Mutating a minibinder against a Pseudomonas DUF1566 protein

The target was a DUF1566 domain-containing protein from Pseudomonas, and the sequence used may represent a single domain of it.

Target sequence: MNAQAQGNPLLVAPEIGQVWIGQGGIYLGLRQYPEGLCHLIAAAEDLSGRYAYGDYGKKVEAVSRTDGRANTEILLAREGKHPAAIAAAKLECEGHQDFYLPSIGELHHAWQFAPESFATNWWYWSSSQSSANHAYILDFAGGWLYGYGKYNERLVRPVRRFLQ

Its binding site combined strands and loops. The strands carried H134, D139 and an aromatic-rich stretch from W144 to Y148. The loops supplied further rings (Y56, W122, W123 and Y151), polar residues such as N133 and N152, and the charged R50, E153 and R154. The binder was a miniprotein of 82 residues.

Starting binder sequence: ESAEEAVLNYADKYFRLMNKEDQEAYQRKFYAVLHRIRKSGNKIMAGTASEEDYEEFIRALKELVALLKEIKRVGDAHAAAQ

Backbone model:
């Protein structure tokens, strides 16, 4: 139990689906990561515009279905090649600069626990590559994942996480 | 290369020739048919399929073949106009 979190109201998690003032967006709940159990936060709004996953035809190592931060780091290392990842990583909100392009699993988590703030008539890029030509998209209308050509421009909703 | 990946690559070849309006319209149709195939196909593989599920699977496969021909035709038309 983190004594600092207990003494600061801004560090007390709200209900899932509510804005967590001070933490950069909407609370998605707890999720297990390699570093431990983390709070997952989605930006309150989609980024303006649409972005390609990028680099259609090139197999990259961003293959985690569960860790969008790791995937995003891989995509960013290929400077200029991956507009969706770049746009997600550029977001600064409430002093936080650790946003990333969610993995397909993190998007599915968002659909499962807090779908109301997400568009249902458009698709969201995940950071998760499925092949040299395709990366996963989530369709929030039913929580369905599909491999779409990396050249397509789709919605981006950055997320961030931090240890409980 | 899986059969699914081969179908996706075939369709993408022609999608990339289209303008954005046609690309999005045909992608919506294409992925809707793939969803129907996945849904009925999963029941068949799990051994829980009804007679209607088998009929839907065949129907969706026939629709996929027809749609791929149309996707090619539309893509080729865009390429010829360039």

Two binder helices met the site. From helix 1, E5, L8, N9, D12 and R16 reached the region around target H134 and Y151. From helix 2, K20 and E24 formed salt bridges, Q27 and R28 made hydrogen bonds, and Y31, H35 and R38 lay along the aromatic strand.

All structures and binding outcomes described here were computed, and none was measured by experiment. Each mutant was made from, and compared with, the best design up to that point, called the template. Mutations always refer to the binder.

1. N9F, in helix 1, sent computed binding sharply down. The asparagine had formed a hydrogen bond with target N133, whereas the phenylalanine mutant could not be placed on the target with confidence. A phenyl ring is bulky and cannot replace the hydrogen bonding of an amide, so it may have been a poor fit beside this polar loop. The starting design remained the template.

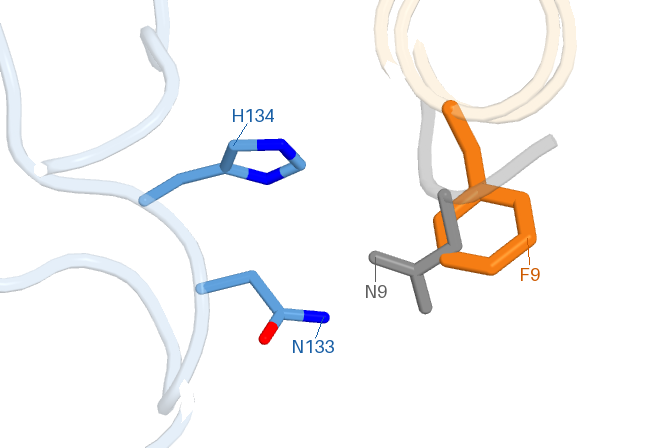
N9F is shown near target N133 and H134, with the old side chain in gray, the new one in orange and the target residues in blue. The close-ups each come from a single predicted structure, whose polar contacts are dashed; only those that persist from model to model count as bonds in the text.

2. E24D, in helix 2, was predicted to be neutral. Glutamate had formed a salt bridge with target R50. Aspartate, which has the same charge but is one methylene shorter, lost that bridge and rested against target W122, as binder R28 now also did. Either the new packing compensated or the salt bridge had contributed little. The template kept E24.

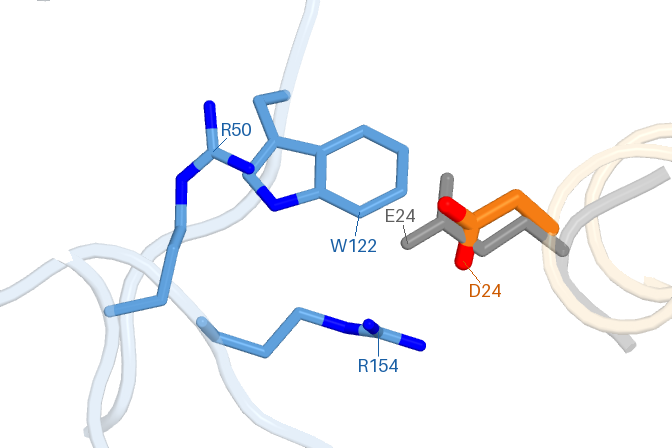
E24D is shown with target R50, W122 and R154.

3. E5K, near the start of helix 1, gave a poorer predicted binder. Glutamate had hydrogen-bonded to target S131 and H134, while lysine only grazed S130 and S131. Binder L8 also lost its packing on target H134, although binder R28 gained contact with target W122. A long, positively charged side chain may have unsettled this end of the helix against the target. The mutation was discarded.

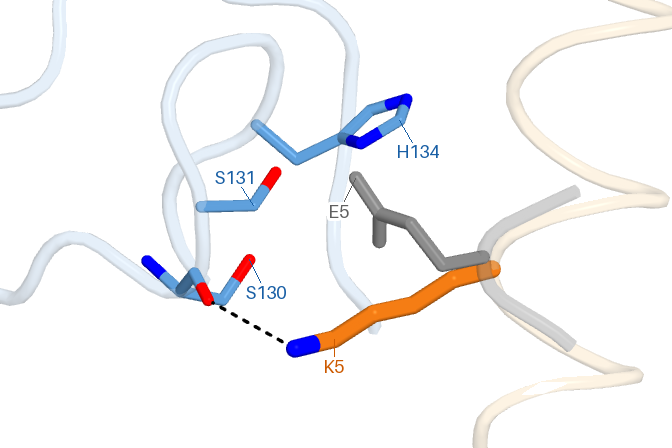
E5K is shown beside target S130, S131 and H134.

4. Q23R, in helix 2, raised computed binding greatly. The residue's own contacts did not explain this, since glutamine and arginine alike only brushed target Y151 and N152. The differences lay farther along the helix. Binder Q27 gained a hydrogen bond and packing with target Y148, and binder Y31 came to rest on target W123, while binder R28 lost its bond to the backbone of target N121. The arginine may therefore have acted indirectly, by changing how helix 2 sat among the aromatic residues. This mutant became the template.

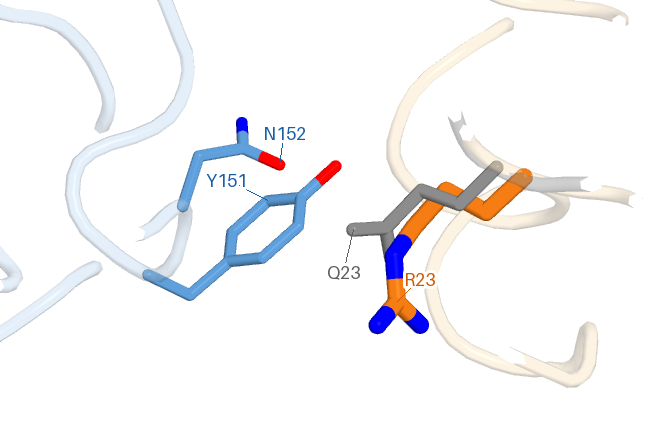
Q23R is shown with target Y151 and N152.

5. K20Y, also in helix 2, was superior by the score. Although K20 had paired with target E153 in the starting model, it had no persistent target contact in the current template, and the tyrosine had none either. Binder Q27 did gain a hydrogen bond to target Y151. Any benefit was probably indirect and may have come from removing the lysine, but the contacts left the cause uncertain. Y20 was carried forward together with R23.

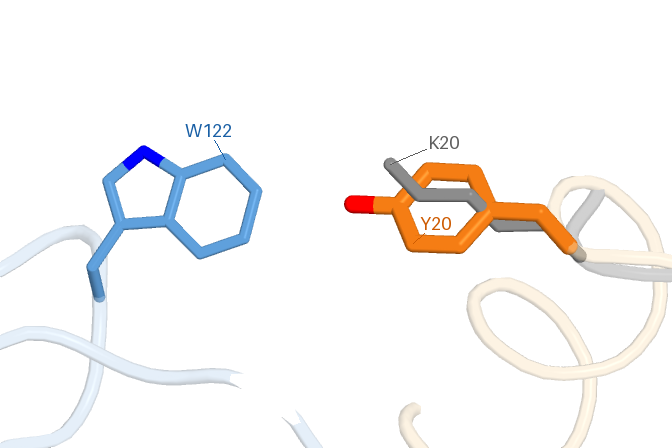
K20Y is shown with target W122.

6. R23Y ranked far worse than the template. By this stage the arginine was packed against target Y151, and replacing it with tyrosine left no reliable model of the complex. Arginine can bend to lay its chain and flat guanidinium group against a ring, whereas tyrosine holds a rigid ring close to the backbone. Since glutamine had also allowed a bound model, the position may have needed a flexible, polar side chain. R23 was retained.

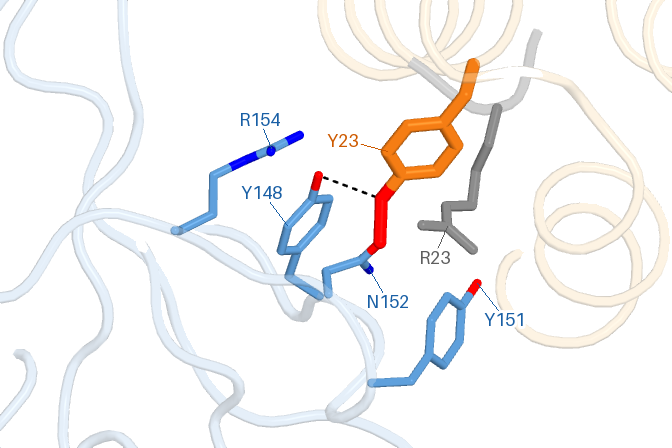
R23Y is shown among target Y148, Y151, N152 and R154.

7. Y31H, in helix 2, was predicted to be beneficial. Tyrosine had packed against target W123, Y146 and Y148 and hydrogen-bonded to the backbone of G147. Histidine kept the packing but exchanged the backbone bond for hydrogen bonds to target D139 and Y148. Its smaller ring, with nitrogens able to donate or accept a hydrogen bond, probably suited an aromatic pocket that also contained a carboxylate.

Other contacts shifted too. Binder L8 packed on target Y148, binder N9 bonded to target H134, and binder E24 switched its salt bridge from target R154 to R50. Binder Q27 lost its hydrogen bonds to target Y148 and Y151, so the bonds gained in mutants 4 and 5 were evidently not essential. H31 joined Y20 and R23 in the template.

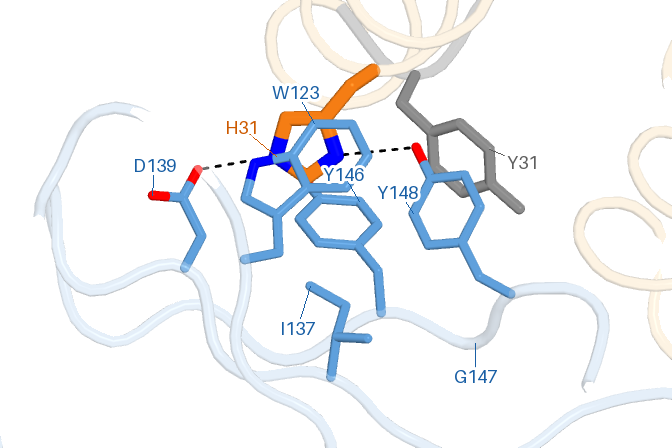
Y31H is shown with target W123, I137, D139, Y146, G147 and Y148.

8. R38K, farther along helix 2, left computed binding about level. Like arginine, lysine hydrogen-bonded to the backbone of target L145 and lay against Y146. Binder L8 lost contact with target Y148 at no apparent cost. A long chain ending in a hydrogen-bond donor seemed sufficient here, with no special need for a guanidinium group. The template kept R38.

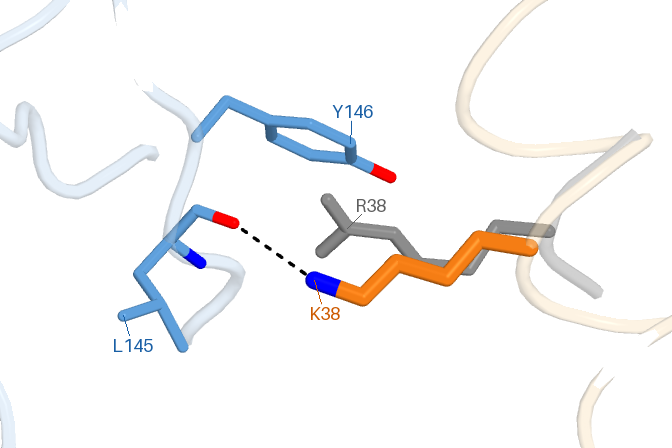
R38K is shown beside target L145 and Y146.

9. With H35R, in helix 2, the mutant ranked about the same as the template. Histidine had packed on target W144 and hydrogen-bonded to Y146. Arginine packed on both rings without that bond, and binder Q27 lost its packing on target Y148. Both side chains offer a flat group to an aromatic surface, which suggested that covering these rings mattered more than the particular hydrogen bond. H35 stayed in place.

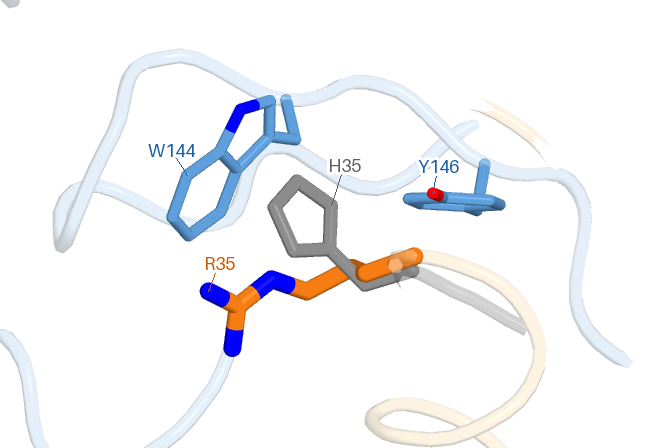
H35R is shown with target W144 and Y146.

10. R28K, in helix 2, gave neither a better nor a poorer predicted binder. Lysine reproduced the arginine's hydrogen bond to the backbone of target N121 and its packing on W122. It also avoided the arginine's close approach to the like charge of target R50. Because this brought no clear gain, the repulsion was probably mild. The mutation was not adopted.

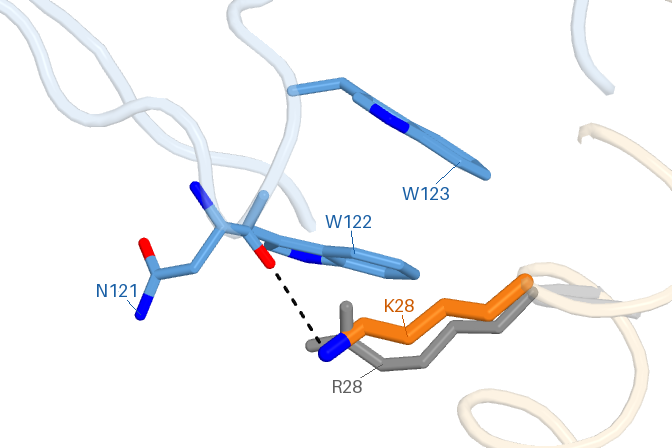
R28K is shown with target N121, W122 and W123.

11. N9D was neutral in the prediction. Aspartate preserved the asparagine's hydrogen bonds to target N133 and H134, although binder L8 lost its packing on target G147. The two side chains are nearly identical in shape, and the added charge was tolerated. Taken with the phenylalanine result on the starting design, this suggested a preference for a small residue capable of hydrogen bonding. N9 was kept.

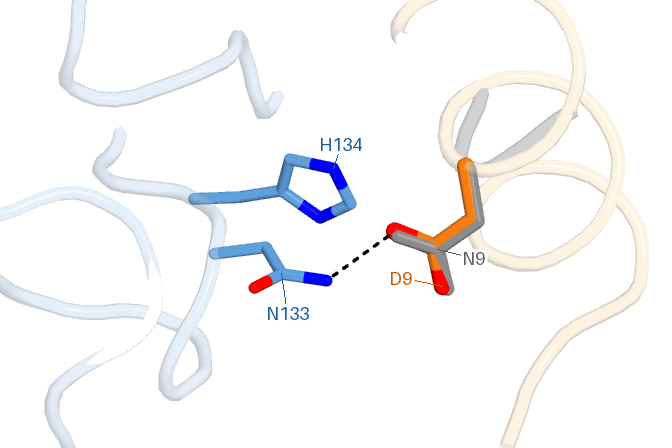
N9D is shown beside target N133 and H134.

12. E5T made no appreciable difference to computed binding. Glutamate had hydrogen-bonded to target S131, and the shorter threonine merely skimmed target H134. Neither that bond nor the negative charge was therefore needed in this template. The earlier penalty for E5K may have reflected the length or positive charge of lysine more than the loss of glutamate, although the two mutants had different templates. E5 remained.

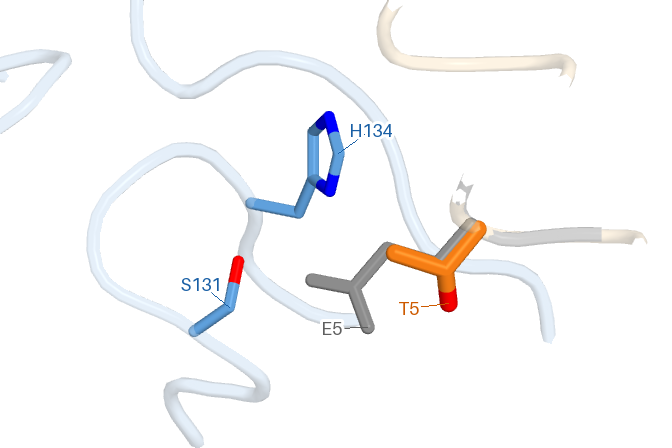
E5T is shown with target S131 and H134.

13. Q27V, in helix 2, was inferior by the score. Glutamine had packed on target W123 and Y148 while hydrogen-bonding to N152 and R154. Valine, short and nonpolar, kept only the W123 contact. Elsewhere, binder D12 gained packing on target Y56, binder L8 left target G147, and binder R28 no longer crowded target R50. Losing the reach and polarity of glutamine was the likeliest cause of the decline, and the mutation was rejected.

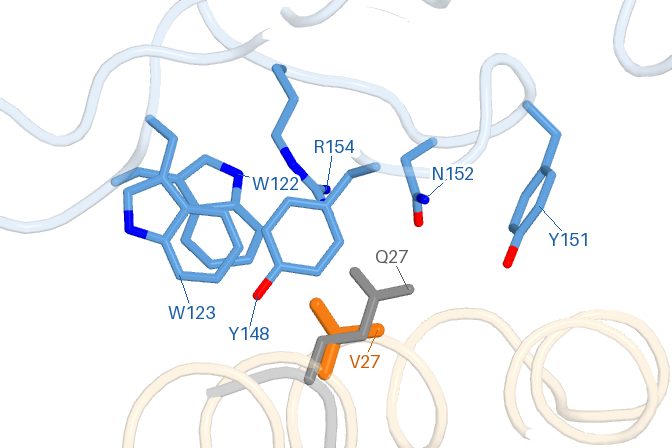
Q27V is shown among target W122, W123, Y148, Y151, N152 and R154.

14. Q27W was predicted to be deleterious. Tryptophan kept the packing on target W123 and Y148, lay against N152, and hydrogen-bonded to Y151 and N152, but it lost the glutamine's bond to R154. Helix 1 also changed its contacts. Binder D12 gained a bond and packing with target Y56, and binder F15 met target Y151. However, binder E5 lost its bond to target S131, and binder L8 came away from target H134 and G147.

The large ring may have won its contacts by displacing the rest of the binder. Both valine and tryptophan had given up the bond to target R154, which pointed to that interaction without proving its importance. Q27 was retained.

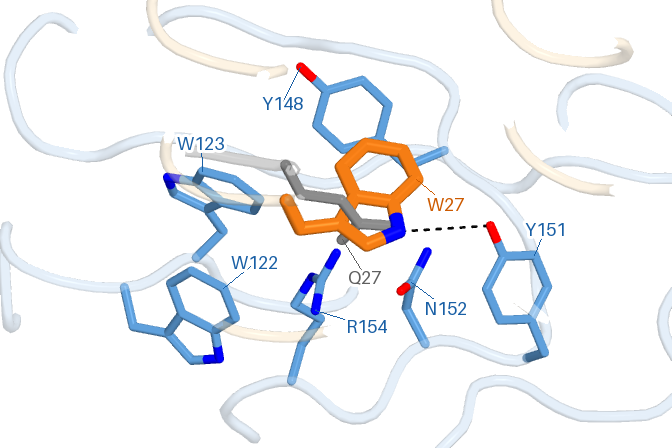
Q27W is shown among target W122, W123, Y148, Y151, N152 and R154.

15. After Y20N, computed binding was essentially unchanged. Tyrosine had made only glancing contact with target E153, and asparagine made no lasting contact. Binder D12 gained packing on target Y56, while binder R23 lost its packing on target Y151. The aromatic ring thus seemed dispensable, consistent with the idea that K20Y had helped by removing lysine. The template kept Y20.

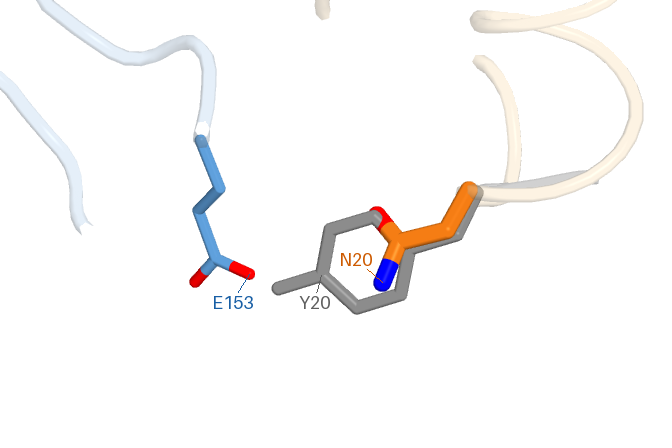
Y20N is shown with target E153.

16. E24W ranked level with the template. Glutamate had formed a salt bridge with target R50 and packed on W122, whereas tryptophan packed on both W122 and W123. Binder L8 lost contact with target G147, binder Q27 lost its packing on target Y148, and binder R28 was no longer close to target R50. As with E24D, the salt bridge could be given up without a predicted penalty, perhaps because packing on the tryptophan loop took its place. E24 was kept.

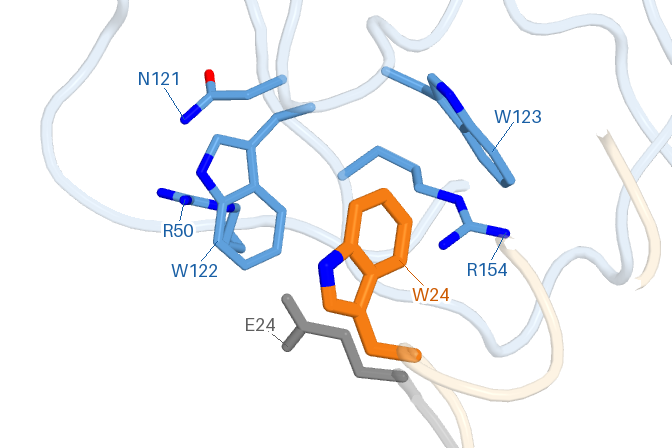
E24W is shown with target R50, N121, W122, W123 and R154.

The best design overall was mutant 7, which combined K20Y, Q23R and Y31H. It was a far better predicted binder than the starting design, and its interface was modelled with confidence.

Final binder sequence: ESAEEAVLNYADKYFRLMNYEDREAYQRKFHAVLHRIRKSGNKIMAGTASEEDYEEFIRALKELVALLKEIKRVGDAHAAAQ

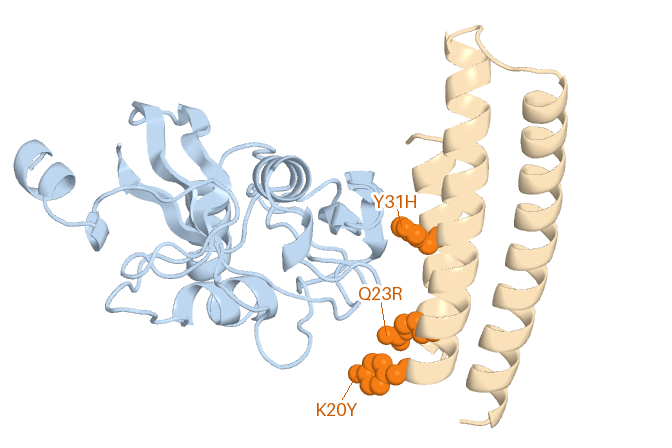
The final complex is shown with the target in pale blue, the binder in pale orange and the side chains that differ from the start as orange spheres.

For this target, the predictions favored side chains on helix 2 that combined packing with polar chemistry. Binder position 31 did better with histidine, which lay among target W123, Y146 and Y148 and reached D139. Position 27 preferred glutamine, which linked that aromatic surface to target N152 and R154. Position 23, beside target Y151, strongly favored arginine. On helix 1, position 9 suited a small polar residue, asparagine or aspartate, facing target N133 and H134. Binder L8, D12, R16 and F30 also contributed contacts, but their requirements were not tested.

Other binder positions allowed more choice. Arginine or lysine served at 28 and 38, where each bonded to the target backbone and lay on a ring, and histidine or arginine served at 35. Position 24 accepted either acidic residue or tryptophan, position 5 glutamate or threonine, and position 20 tyrosine or asparagine. The predictions argued most strongly against phenylalanine at 9 and tyrosine at 23. They also disfavored valine or tryptophan at 27 and lysine at 5 or 20.